Mutating a minibinder against molybdenum cofactor guanylyltransferase

The target was molybdenum cofactor guanylyltransferase from Alphaproteobacteria: MRIAVVILAGGQGRRIGGNKPLRVLAGRTLLNRAVEQARQWSGLVFVAVRDRPQAAGTESFSILDEPGIEGPLAGLAAALREAKALGCDGLLTIPADMPFLPTDLPGRLASAVSGHQAAIAASGGHLHPVCGLWPTSALQYVPGYLSTGNRSLRGFAEAVGYVVVEWPADPADPFFNINAAEDLAAAEQRLR

The starting design was a 64-residue helical minibinder: NKKKEEELKFFERVVEYQFEKLLSELIESGDLSREAFKEFLRRFFKFVKNLLEDPQFKKNVYGV

The two are predicted to dock like this:
């Protein structure tokens, strides 16, 4: 299976002071940390952005969100189009706000799928639709899904068909995400 | 072997695709400056460098 990786970086972090992917954790931005991890998995790493200046330093592999779509589905749709055009079989999505993603993420997701299913990560009884492995054929479901008035990644996974892969949340949740300043402080302490 | 040949064929196709995409963006910008061309080259060669570091490419082409 040939995979591309997309970092869904279009979100605003209001509680963390905005522009969340550019916030610094232990000397590196959240975005740069996500890119560095994604490069361990594939040479085809893309950053989905609303506007090109948003992902400064990543312009050579940035893609624009699909026009007319809001939320992370916009980035997913654009990345599926790109991955399919490149001849990839799958697309791994990750957010920039999860700095501790498991190193076996794509391997376990890929092992769990059969046919043209997506695989979605879970931990501690919580599904993480922003951490998924999508078949590039999932692109065909986008217009039909949007016509229902829905835009959530969870709903899109339901439209495509998916399996769940569970990671342990103990002693520390690998899908811990940074939404506010206290989360950033907790992440700094966890790196010690 | 077949895996190496398939990998090199994929590499060539991806590089060509990306070159055409970045060139189209440059043409559509209407900016014919030397600075715009240097930025186009920087973006293209950065992409190629990242592709050469792909784990599957390295394994199938160089055996590492």
């Amino acid at each position: 299976m040939r995979i591309a990786v997309v970092i869904l970086a279009g979100g605003q972090g209001r509680r963390i002071g905005g522009n969340k992917p550019l916030r610094v954790l232990a000397g590196r931005t959240l975005l740069n940390r996500a890119v560095e991890q994604a490069r361990q998995w594939s040479g085809l790493v893309f950053v989905a952005v609303r506007d090109r200046p948003q992902a400064a330093g990543t312009e050579s592999f940035s893609i624009l969100d699909e026009p007319g779509i809001e939320g992370p589905l916009a980035g997913l749709a654009a990345a599926l189009r790109e991955a399919k055009a490149l001849g990839c079989d799958g697309l791994l999505t990750i957010p920039a706000d999860m700095p501790f993603l498991p190193t076996d993420l794509p391997g376990r997701l890929a092992s769990a799928v059969s046919g043209h299913q997506a695989a979605i990560a879970a931990s501690g009884g919580h599904l993480h639709p922003v951490c998924g492995l999508w078949p590039t054929s999932a692109l065909q479901y986008v217009p039909g899904y949007l016509s229902t008035g829905n835009r959530s990644l969870r709903g899109f996974a339901e439209a495509v068909g998916y399996v769940v892969v569970e990671w342990p949340a103990d002693p520390a949740d690998p899908f811990f995400n940074i939404n506010a300043a206290e989360d950033l402080a907790a992440a700094e302490q966890r790196l010690r | 072997n077949k895996k190496k040949e398939e990998e090199l064929k994929f590499f060539e196709r991806v590089v060509e695709y990306q070159f055409e995409k970045l060139l189209s963006e440059l043409i559509e910008s209407g900016d014919l400056s030397r600075e715009a061309f240097k930025e186009f080259l920087r973006r293209f060669f950065k992409f190629v460098k990242n592709l050469l570091e792909d784990p599957q490419f390295k394994k199938n082409v160089y055996g590492v």

The site combined hydrophobic target residues, including Leu44, Phe46 and Leu86, with several charged ones. The binder's first helix laid Phe10, Val14 and Tyr17 on this surface, and its second added Phe47 and Leu51. Binder Glu7, Lys21 and Glu25 formed salt bridges with target Arg2, Glu82 and Arg52, respectively. All structures and binding effects described here were computed, not measured.

The first variant, Y17P, was predicted to be strongly deleterious. Tyr17 had hydrogen-bonded to target Glu82 and rested against Ala85 and Leu86, whereas the variant could not be placed reliably. Proline removes the ring and hydroxyl, and probably also disturbed the helix.

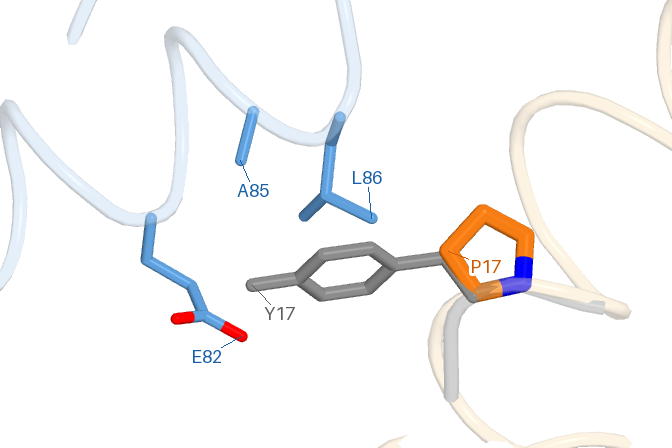
Y17P overlaid on the earlier design's pose near target Glu82, Ala85 and Leu86, with the old side chain gray, the new one orange and target residues blue. In every panel, a dashed line is a polar contact in that particular model; the text follows the consensus of the predictions, so the two can differ.

With K46L, predicted affinity rose. Lys46 had touched target Ser60 while holding its positive charge near Arg39. Leucine only grazed Ser60 and Phe61, and binder Arg43 lost a hydrogen bond to the backbone of target Glu59, so the gain plausibly came from relieving repulsion. This variant became the template, the best design so far and the base for further mutations.

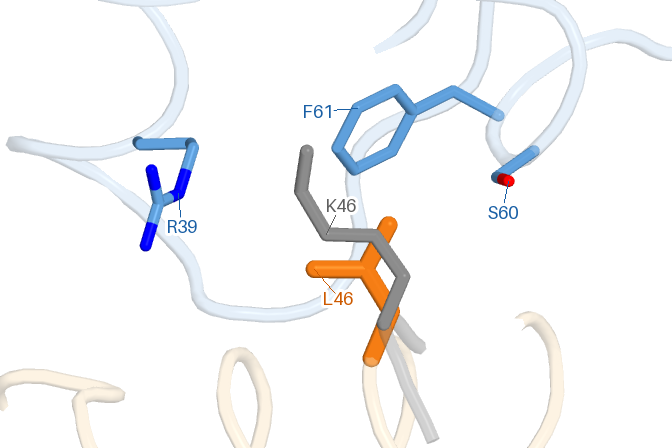
K46L beside target Arg39, Ser60 and Phe61.

K4R was predicted to be neutral. Neither side chain made a lasting target contact from this spot early in the first helix, and the charge was preserved. The template kept Lys4.

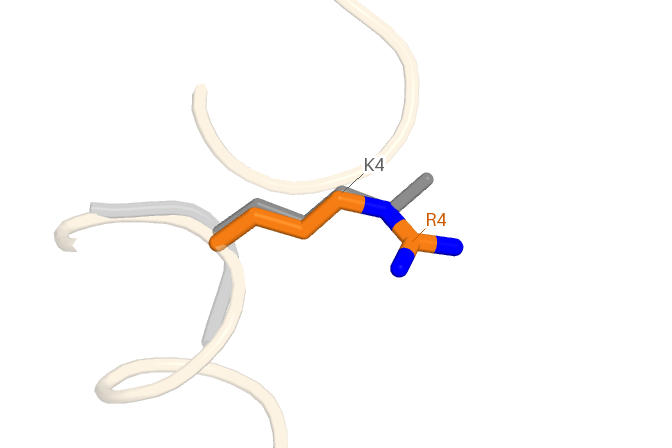
K4R, with no target residue near enough to draw.

F47Y+N50Q+L51V+Q56E was predicted to bind far more weakly. In the second helix, residue 47 shifted from target Leu44 to Ser60 and Phe61, residue 50 lost its hydrogen bond to target Arg39, and the shorter Val51 scarcely reached Leu44. Residue 56, in the third helix, stayed peripheral. Looser packing around Leu44 may have outweighed a new salt bridge from binder Asp54 to target Arg2, though no mutation was isolated.

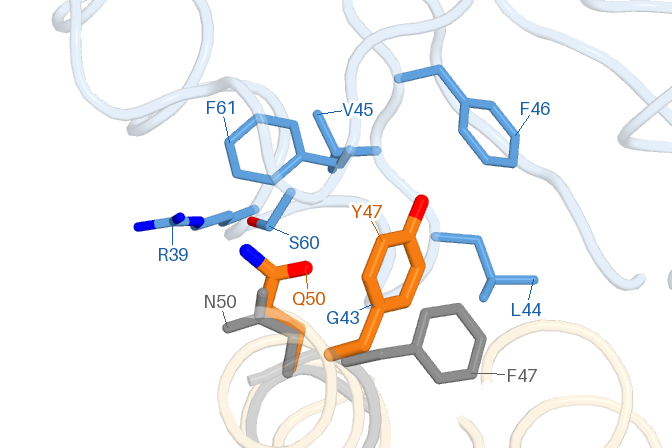
N50Q and F47Y near target Arg39, Leu44, Ser60 and Phe61.

For V14R+R43K+D54I+Q56R, predicted affinity fell sharply, and no dependable binding mode emerged. In the template, Val14 had contacted target Leu86, Arg43 had touched target Ser60, and the loop residue Asp54 had hydrogen-bonded to the backbone of target Gly43. Putting a charge against leucine or removing that hydrogen bond could each have been costly.

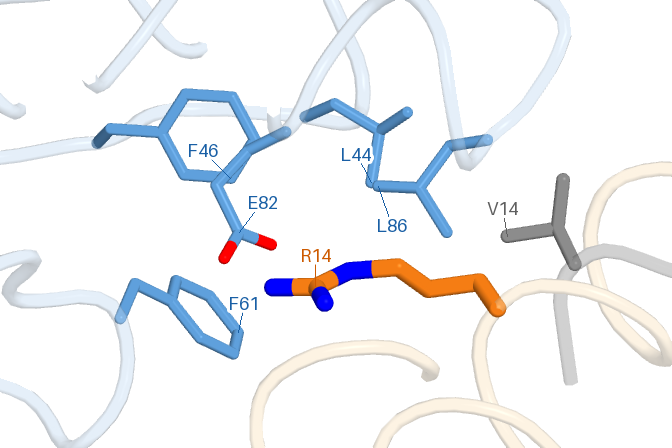
V14R among target Leu44, Phe46, Phe61, Glu82 and Leu86.

R13I+R42H gave much lower predicted affinity. Binder Arg13 had hydrogen-bonded to the backbone of target Leu86, and binder Arg42 to target Ser60. Isoleucine's side chain cannot donate such a bond and histidine has less reach, but the variant's placement was too uncertain to confirm either explanation.

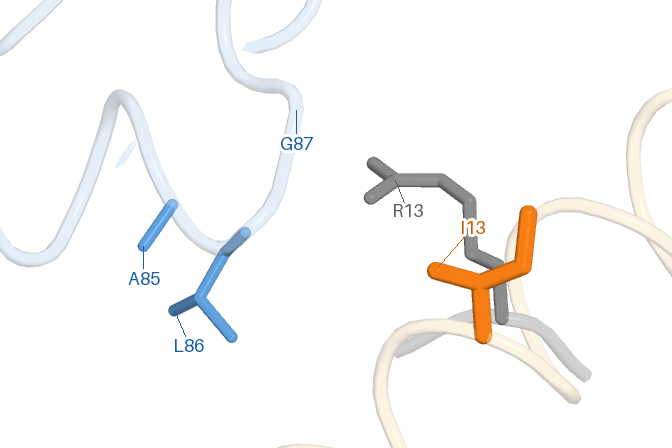
R13I beside target Ala85, Leu86 and Gly87.

With V14A+V15A+L51V+Q56E, predicted affinity decreased. Ala14 and Val51 only brushed target Leu86 and Leu44, where their larger predecessors had packed, while positions 15 and 56 made little or no contact. Binder Phe47 gained contact with Leu86, and binder Asp54 paired with target Arg2. Thinner hydrophobic packing is a possible cause, though it could not be pinned on one position.

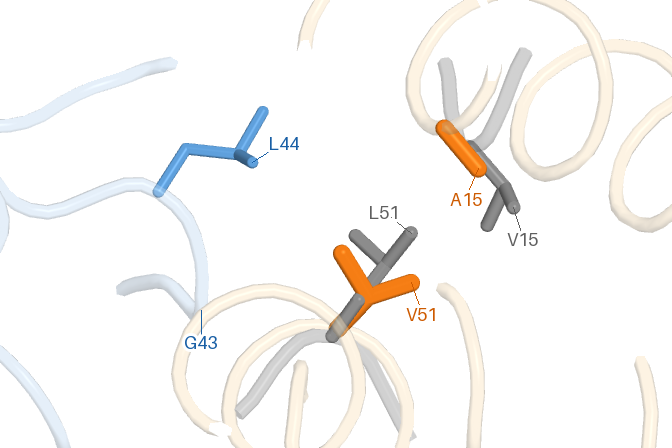
L51V and V15A, shown with target Gly43 and Leu44.

E7D+L46K+N50Q+Q56E was predicted to be highly deleterious and yielded no reliable complex. It shortened the acid that had paired with target Arg2, altered the amide bonded to target Arg39, and restored Lys46. That lysine had already compared poorly with leucine, making it a likely contributor.

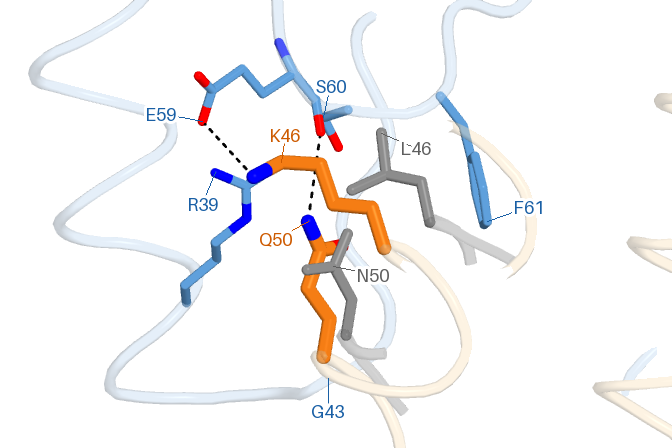
N50Q and L46K near target Arg39, Ser60 and Phe61.

E7S+N50Q was predicted to bind more tightly. Ser7 gave up the salt bridge to target Arg2. Gln50 kept the hydrogen bond to target Arg39, packed against it, and also bonded to the backbone of Val45. Elsewhere, binder Gln18, Leu22 and Arg43 gathered on target Phe61, although Tyr17 lost its hydrogen bond to target Glu82. The gains apparently outweighed the losses, with neither mutation tested alone, and this variant became the template.

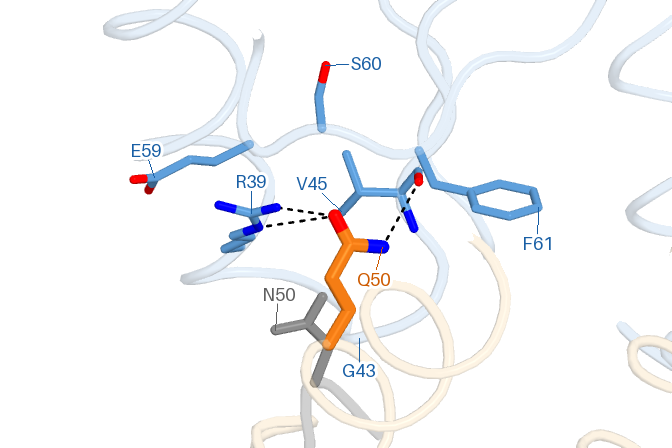
N50Q with target Arg39, Gly43, Val45 and Phe61.

For V14F+Y17M, predicted affinity was far lower, and the binder could not be positioned with confidence. Both original residues had leaned on target Leu86, with Tyr17 also covering Ala85. Phenylalanine may have crowded this patch, or methionine may have been a poor substitute for a flat ring.

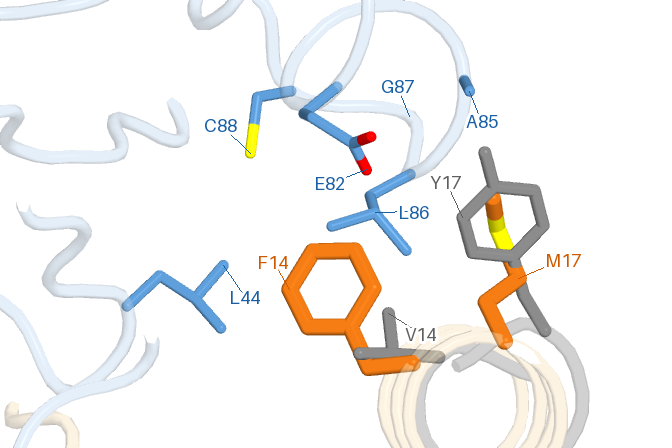
V14F and Y17M near target Leu44, Glu82, Ala85 and Leu86.

With E25Q+P55S, predicted affinity fell steeply. Glu25 had formed a salt bridge with target Arg52, and Pro55, in the third helix, had nestled against target Trp41 and Ser42. The variant had no trustworthy pose, but losing either the charge or the rigid ring could have mattered.

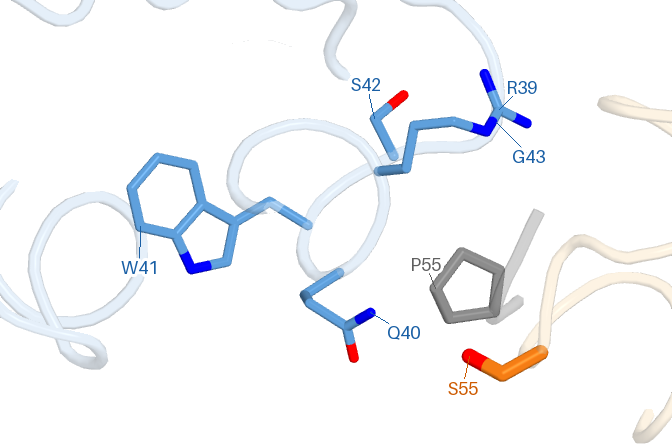
P55S beside the target stretch from Arg39 to Gly43.

E12K+V14A+Q18M+Q50N was predicted to be beneficial. Position 12 stayed off the interface, Ala14 touched target Leu86 only lightly, and the restored Asn50 traded its hydrogen bonds for contact with target Gly43. Met18 kept glutamine's contact with target Phe61, and binder Tyr17 regained its bond to Glu82. Methionine's nonpolar side chain suits an aromatic neighbor and may explain the gain, but it was not isolated. All four mutations entered the template.

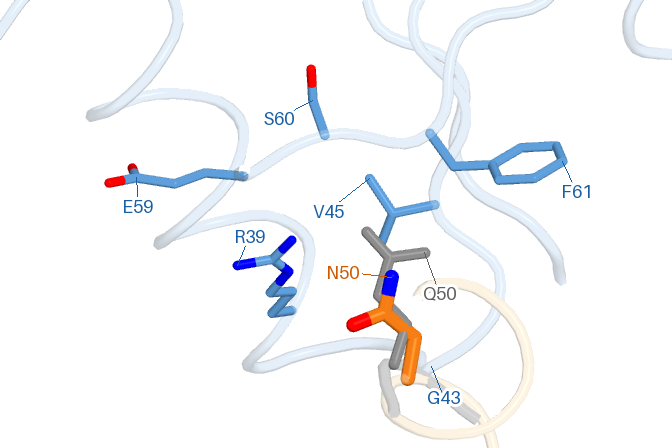
Q50N with target Arg39, Gly43, Val45 and Phe61.

F10E+R43F was predicted to bind much more weakly. Glu10 gained a salt bridge with target Arg2 but lost phenylalanine's contact with Leu44. Phe43 still met target Phe61 and removed a positive charge near Arg52, yet it lacked arginine's hydrogen bond to the Ser62 backbone. Better charge matching seemingly could not repay those losses.

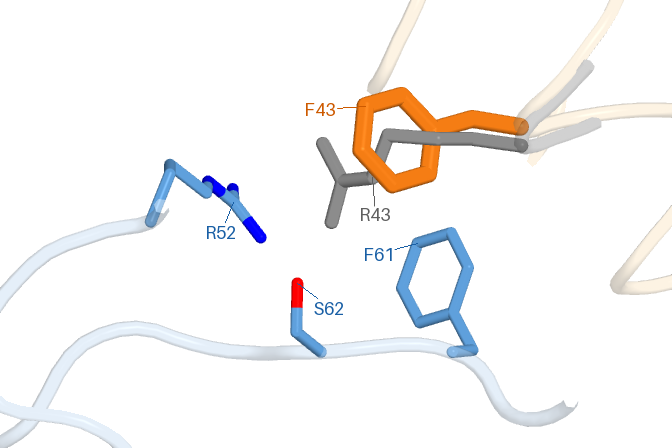
R43F beside target Arg52, Phe61 and Ser62.

With F10S+Y17F+K21R+R42E, predicted affinity decreased greatly. Ser10 no longer reached target Leu44, and Phe17 kept its packing but lacked the hydroxyl that bonded to target Glu82. Arg21 preserved the salt bridge to Glu82, and position 42 had no stable contact before or after, so the first two mutations are the likelier causes.

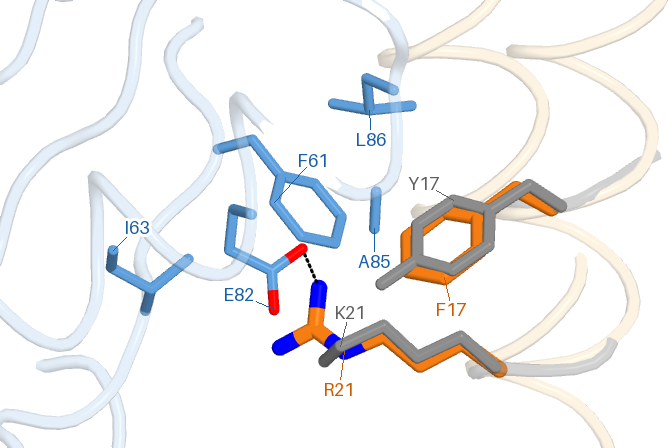
Y17F and K21R near target Phe61, Glu82, Ala85 and Leu86.

R43K was predicted to be deleterious. Lysine kept the charge and the contact with target Phe61 but lost the hydrogen bond to the Ser62 backbone. Added packing by binder Phe10 and Tyr17 did not compensate, suggesting that arginine's longer, branched bonding group was useful here despite nearby target Arg52.

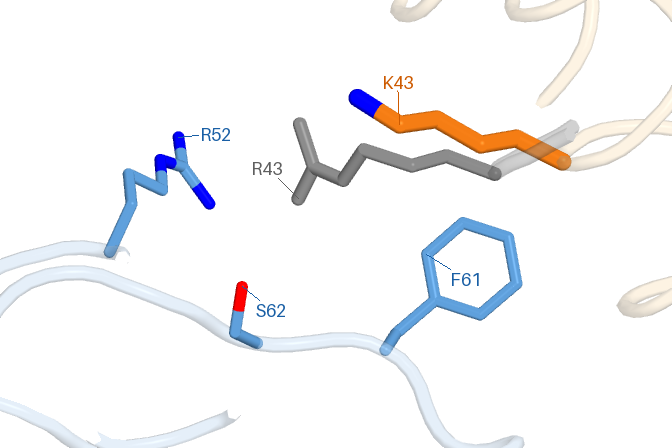
R43K beside target Arg52, Phe61 and Ser62.

The best design overall carried E7S+E12K+V14A+Q18M+K46L, with a confidently modelled interface and much higher predicted affinity than the start: NKKKEESLKFFKRAVEYMFEKLLSELIESGDLSREAFKEFLRRFFLFVKNLLEDPQFKKNVYGV

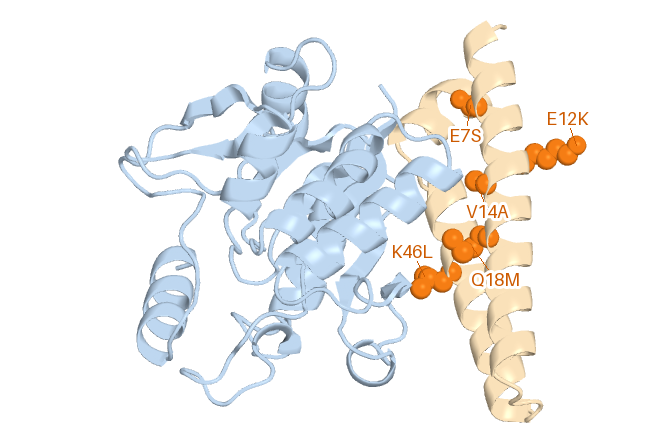
The final complex, with the target pale blue, the binder pale orange and side chains that differ from the start as orange spheres.

For this target, the predictions favor substantial hydrophobic side chains over the nonpolar surface: binder Phe10, Phe47 and Leu51 on target Leu44, and binder Met18, Leu22 and Leu46 around target Phe61. They also favor tyrosine at binder position 17, covering target Ala85 and Leu86 while bonding to Glu82, and arginine at 43, reaching the target backbone. The best design retained a base at 21 for target Glu82, an acid at 25 for target Arg52, and Asp54 and Pro55 against target residues 41 to 43, although none was tested alone. It did without the salt bridge at position 7 and tolerated alanine at 14.

The single mutations argue against proline at binder position 17 and lysine at 43 or 46. Less directly, the combined variants argue against bulk or charge at 14 and against smaller or more polar side chains facing target Leu44.